The target is the flagellar biosynthesis repressor FlbT from Hyphomicrobiales.

Target sequence: MIISLKPKSKFYLNGAVVQVDRKVNVQLLNDAVFLLDIHVMQEADARTPLRQLYFVLQAALMDPKSAPAVHGLLASMLPALNSSFENAEVLAGLQVVAKQIGSERYFDAMKTIRGLFPIEDDILRPKSTESAEPIVTVSAA

Starting minibinder: MEEFGFSEEEIERLRRAKREGKSKEERVALFMEILKKNHPILYKHLKSFAFMRGMRSLLEIIADR

All structures and effects described here are predictions from a model, and none has been checked by experiment.

We begin with the binder edits I41T/L42V/R65E. In the starting design, our reference, I41 touches target D63, L42 lies against target A69, V70 and L73, and R65 hydrogen-bonds to target S76 and the G72 backbone. The variant is predicted to bind worse and is dropped. It has no reliable placement on FlbT, so we cannot read new contacts. Lost hydrophobic bulk may contribute, but no single edit can be blamed.

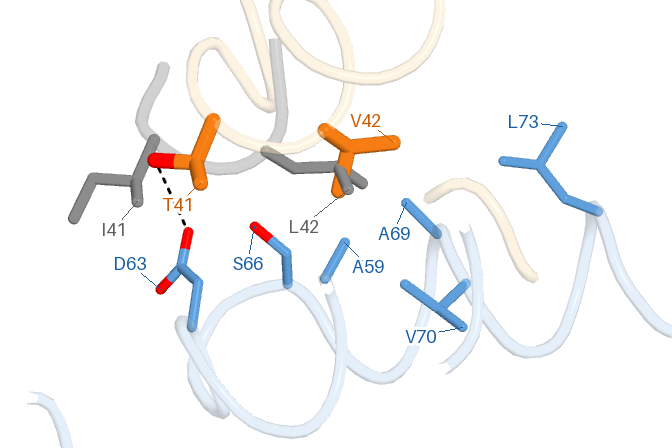
Binder edits L42V and I41T near target D63, A69, V70 and L73, with old side chains gray, new ones orange and target residues blue. Dashes in these pictures mark polar contacts in a single prediction; the text follows the consensus of the predictions, so the two can differ.

Next comes M52I, at a binder loop methionine with no lasting target contact. This edit is expected to enhance affinity, and the variant becomes the reference. The isoleucine rests against target Q52, while binder F49 picks up target V56. A stiffer, branched side chain may help settle this loop against the surface.

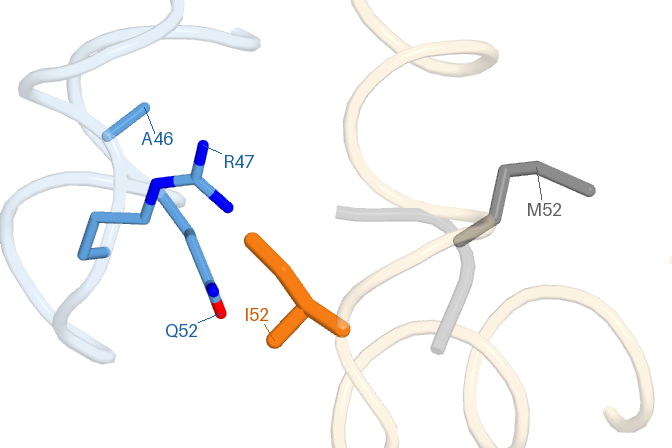
M52I near target A46, R47 and Q52, with the old binder overlaid on the new pose.

Now take N38H/F49L. Binder N38 makes no steady contact, while F49, in helix 3, touches target Q52, F55 and V56. The pair is predicted to bind better, so we carry both edits forward. H38 stays off the target, L49 keeps target Q52 and F55, and binder E3, H45 and F51 gain target A69, Q58 and R47, respectively. Perhaps the smaller leucine lets its neighbors approach, though either edit could be responsible.

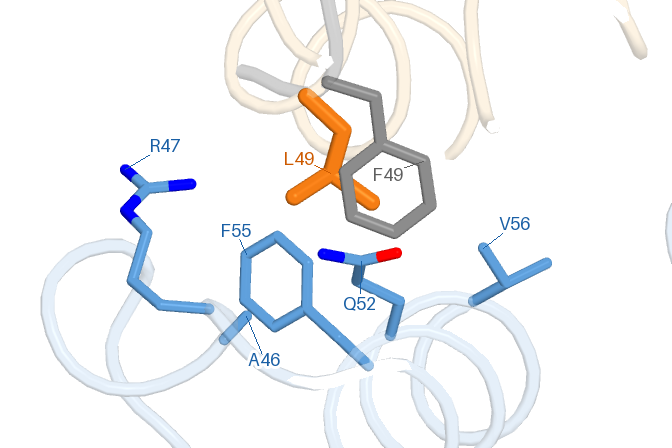
F49L beside target Q52, F55 and V56.

In H39Q/L58A, the old histidine hydrogen-bonds to target S66 and leans on S66 and A69, and the old leucine, in binder helix 4, meets target S76 and M77. We expect greatly reduced affinity, and the reference stands. Q39 keeps the hydrogen bond but loses target A69, while A58 touches only target S76. Packing thins at both sites, so this variant alone cannot separate their effects.

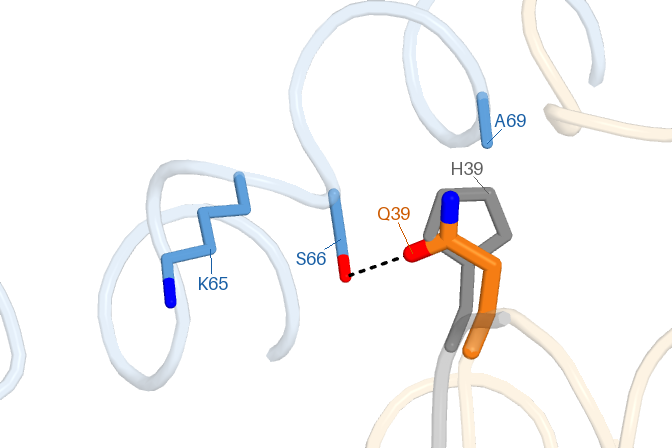
H39Q with target K65, S66 and A69.

Consider V28I/F51N/L58A. Binder V28 has no regular partner on the target, F51 touches target R47, and L58 sits against target S76 and M77. This variant is predicted to bind better and becomes our reference. Neither I28 nor N51 makes a steady contact, but A58 reaches both of the leucine's partners. Binder I61 and I62 gain target S76, while F4 and L42 lose target L73. Alanine may let helix 4 sit closer; we can say it is tolerated here, but cannot credit it with the gain.

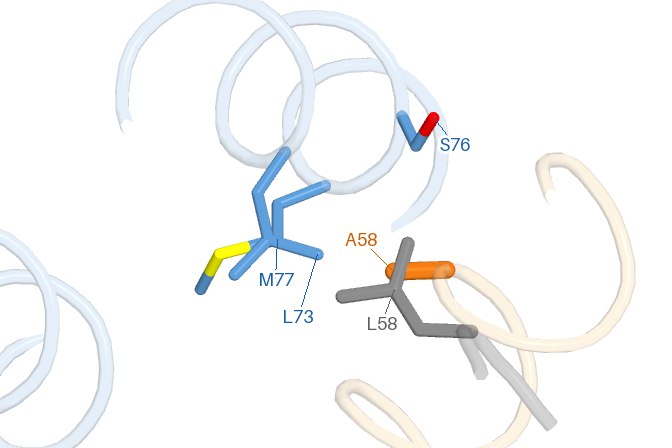
L58A near target L73, S76 and M77.

H39Q/R53E replaces the histidine at target S66 and A69, along with a helix 4 arginine that has no stable contact. The result is predicted to bind much worse. Q39 again holds the hydrogen bond to target S66 and gives up A69, and E53 finds no partner. Suspicion falls on the glutamine, although the charge reversal could matter too.

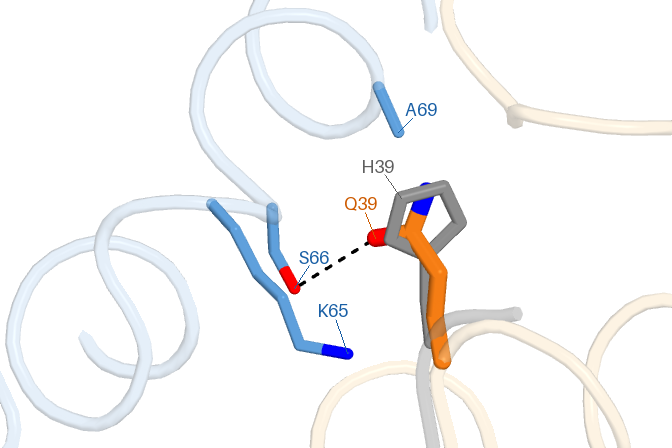
H39Q beside target K65, S66 and A69.

What about A50V/I61S/R65Q? Of these binder residues, only I61 consistently touches the target in the reference, at S76. Predicted affinity is essentially unchanged, and we keep the reference. S61 just grazes target S76, and V50 and Q65 make no steady contact. Elsewhere, binder S48 gains a hydrogen bond to target E43, and binder M55 reaches target L73. These positions may matter little, or small gains and losses may cancel.

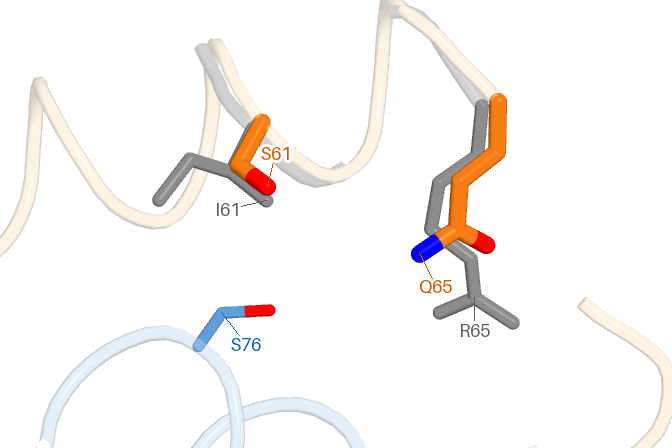
I61S and R65Q with target S76.

Here is H39Q by itself, removing the ring that lies against target S66 and A69 and hydrogen-bonds to the serine. It is expected to reduce affinity sharply. The glutamine touches both residues but forms no hydrogen bond. Earlier glutamine variants kept that bond and still fared poorly, so the bond alone is not the explanation. More likely, the rigid histidine supplies bonding and packing together, which flexible glutamine struggles to do.

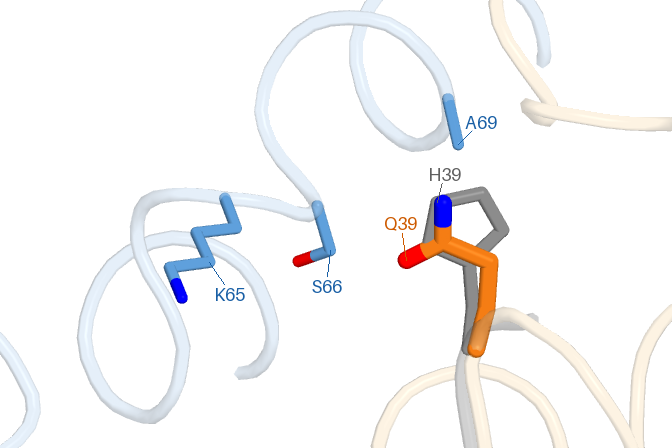
H39Q near target K65, S66 and A69.

We turn to E3S/I61V. Binder E3, in the N-terminal loop, touches target P68 and G72 and shares a backbone hydrogen bond with A69; binder I61 touches target S76. This variant is predicted to bind worse. V61 keeps its contact, and S3 keeps the backbone bond and target P68 but loses G72. Serine's shorter reach is a plausible cause, though it is not isolated.

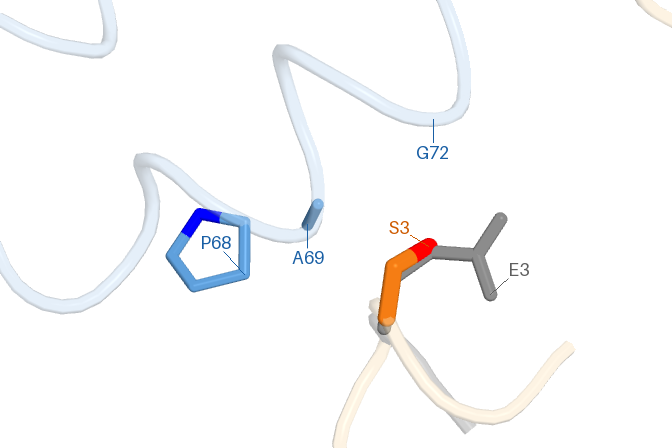
E3S with target P68, A69 and G72.

S57E/I61S changes helix 4, where S57 has no persistent contact and I61 meets target S76. Affinity is expected to stay about level, so neither edit is kept. E57 only brushes target A80, as S61 does target S76. Once more, a large side chain at binder position 61 looks dispensable.

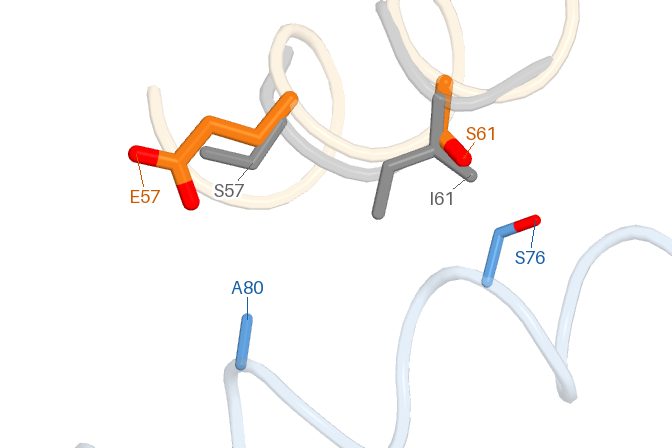
I61S and S57E near target S76 and A80.

Now look at H39Q/I41T/A63L. Binder H39 engages target S66 and A69, I41 lies against target A59, M62 and D63, and binder A63 has no steady partner. Together the edits are expected to reduce affinity. Q39 lacks the hydrogen bond, T41 loses target M62 while bonding to target D63, and L63 stays free. The new polar contact apparently cannot make up for what is lost.

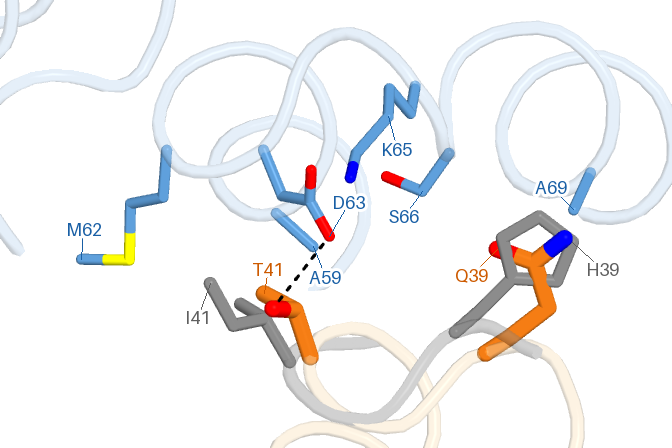
I41T and H39Q among target A59, M62, D63, S66 and A69.

H39Q/A63L replaces the same histidine at target S66 and A69 and the same unengaged alanine, leaving I41 alone. It is predicted to bind worse. Q39 bonds to target S66 but misses A69. The penalty is milder than with H39Q alone, hinting that A63L helps, but the leucine has no steady target contact to explain that.

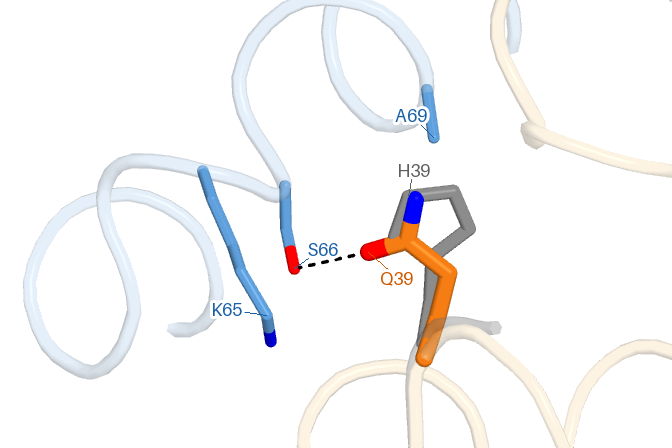
H39Q alongside target K65, S66 and A69.

With H39Q/I41T, we alter the binder residues that cover target S66 and A69 and the adjoining A59, M62 and D63. A large drop in affinity is predicted. Q39 retains only target A69, and T41 again trades target M62 for a hydrogen bond to D63. The missing histidine is probably enough to account for this, so the threonine's own effect remains unclear.

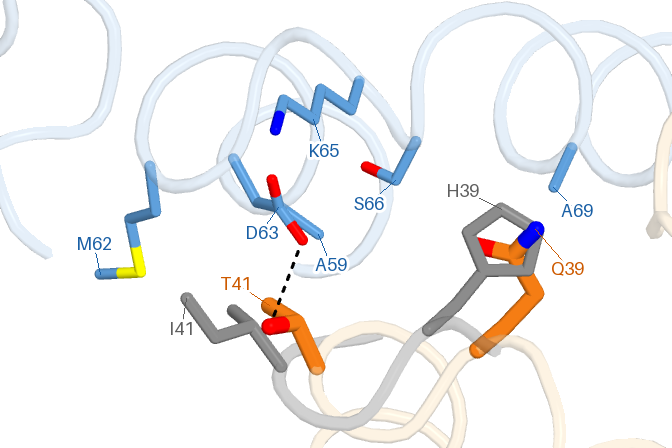
I41T and H39Q with target A59, M62, D63, S66 and A69.

H39Q/A50V pairs the edit at target S66 and A69 with one at a helix 3 alanine that makes no regular contact. This combination is predicted to bind far worse. Q39 touches both target residues without the hydrogen bond, and V50 remains unengaged. It resembles H39Q alone, suggesting that valine offers no compensation.

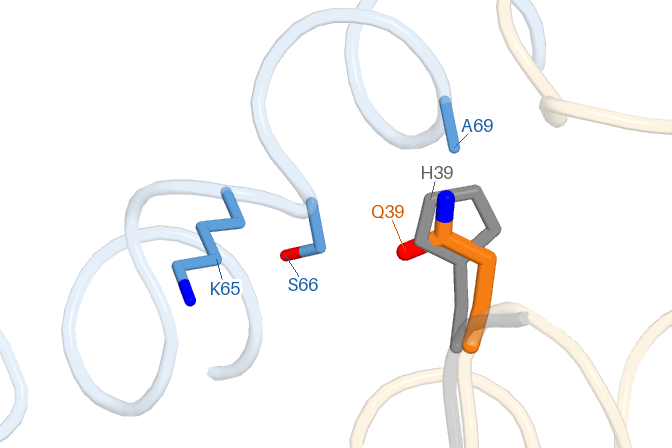
H39Q next to target K65, S66 and A69.

Then we have E3L, at the glutamate that touches target P68 and G72 and bonds to the A69 backbone. The edit is expected to reduce affinity greatly. Yet leucine preserves all of those contacts, and binder F4 even gains target G72, so contacts do not explain the result. Glutamate's charge or polarity, together with its length, may suit this loop.

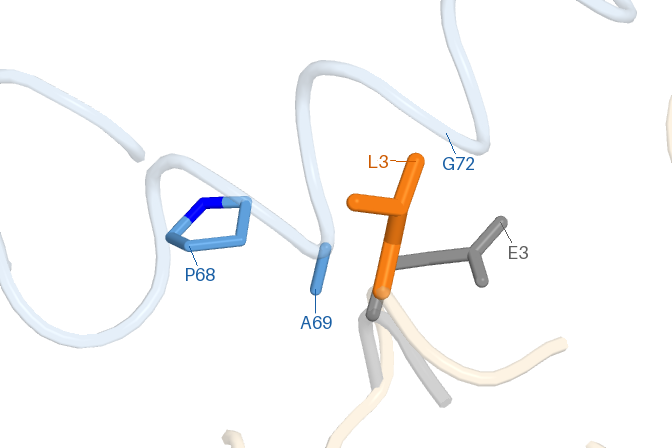
E3L beside target P68, A69 and G72.

In E3D/H45Y/M55Y, we replace that glutamate at target P68, A69 and G72 again. Binder H45 touches target F55, Q58, A59 and M62 and hydrogen-bonds to Q58, while binder M55 touches target M77. The variant is predicted to bind much worse. D3 keeps only its backbone bond, Y45 loses target M62 and the Q58 bond, and Y55 leaves target M77 and merely skims Q52. Binder I41 and L42 also lose target A59. Aspartate may be too short and the tyrosines too bulky, but we cannot apportion the damage.

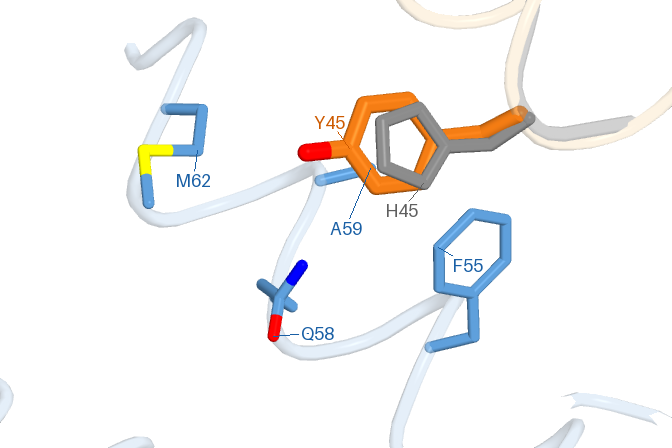
H45Y among target F55, Q58, A59 and M62.

G54E adds a side chain to helix 4, where the glycine has no stable contact. Predicted binding is about the same, and the reference stays. E54 reaches target P49, A80 and L81 and hydrogen-bonds to S84. The cost of stripping water from a charged group may offset those additions.

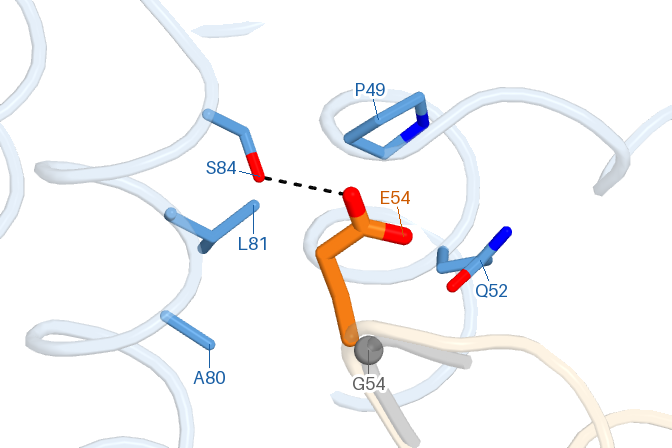
G54E near target P49, A80, L81 and S84.

The best design overall therefore carries V28I/N38H/F49L/F51N/M52I/L58A. Its interface is confidently modelled, and it is predicted to bind far better than the starting design.

Final sequence: MEEFGFSEEEIERLRRAKREGKSKEERIALFMEILKKHHPILYKHLKSLANIRGMRSALEIIADR

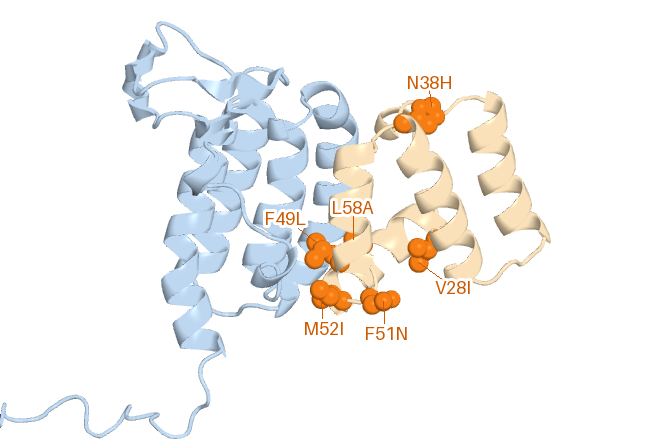
The whole final complex, with the target pale blue, the binder pale orange and side chains that differ from the start as orange spheres.

So what does FlbT want from a binder? The predictions most clearly favor histidine at binder position 39, both bonding to target S66 and resting on A69, and glutamate at position 3, beside target P68 and G72. In helix 3, the favored design lays hydrophobic I41, L42, L46 and L49 across target F55, V56, A59, M62, V70 and L73, with H45 bonding to target Q58, though none of these is tested singly. Isoleucine is favored over methionine at binder position 52. Nonpolar M55, A58 and I62 cover target L73, S76 and M77, while binder positions 50, 54, 57, 61 and 65 appear tolerant in the later reference.

The predictions argue against glutamine at 39 and leucine at 3. Less certainly, they also disfavor shorter side chains at 3, trimming 41 and 42 together, and tyrosines at 45 and 55. Extra contacts at the edge do not by themselves raise predicted affinity, so preserve the histidine, the glutamate and the hydrophobic face first.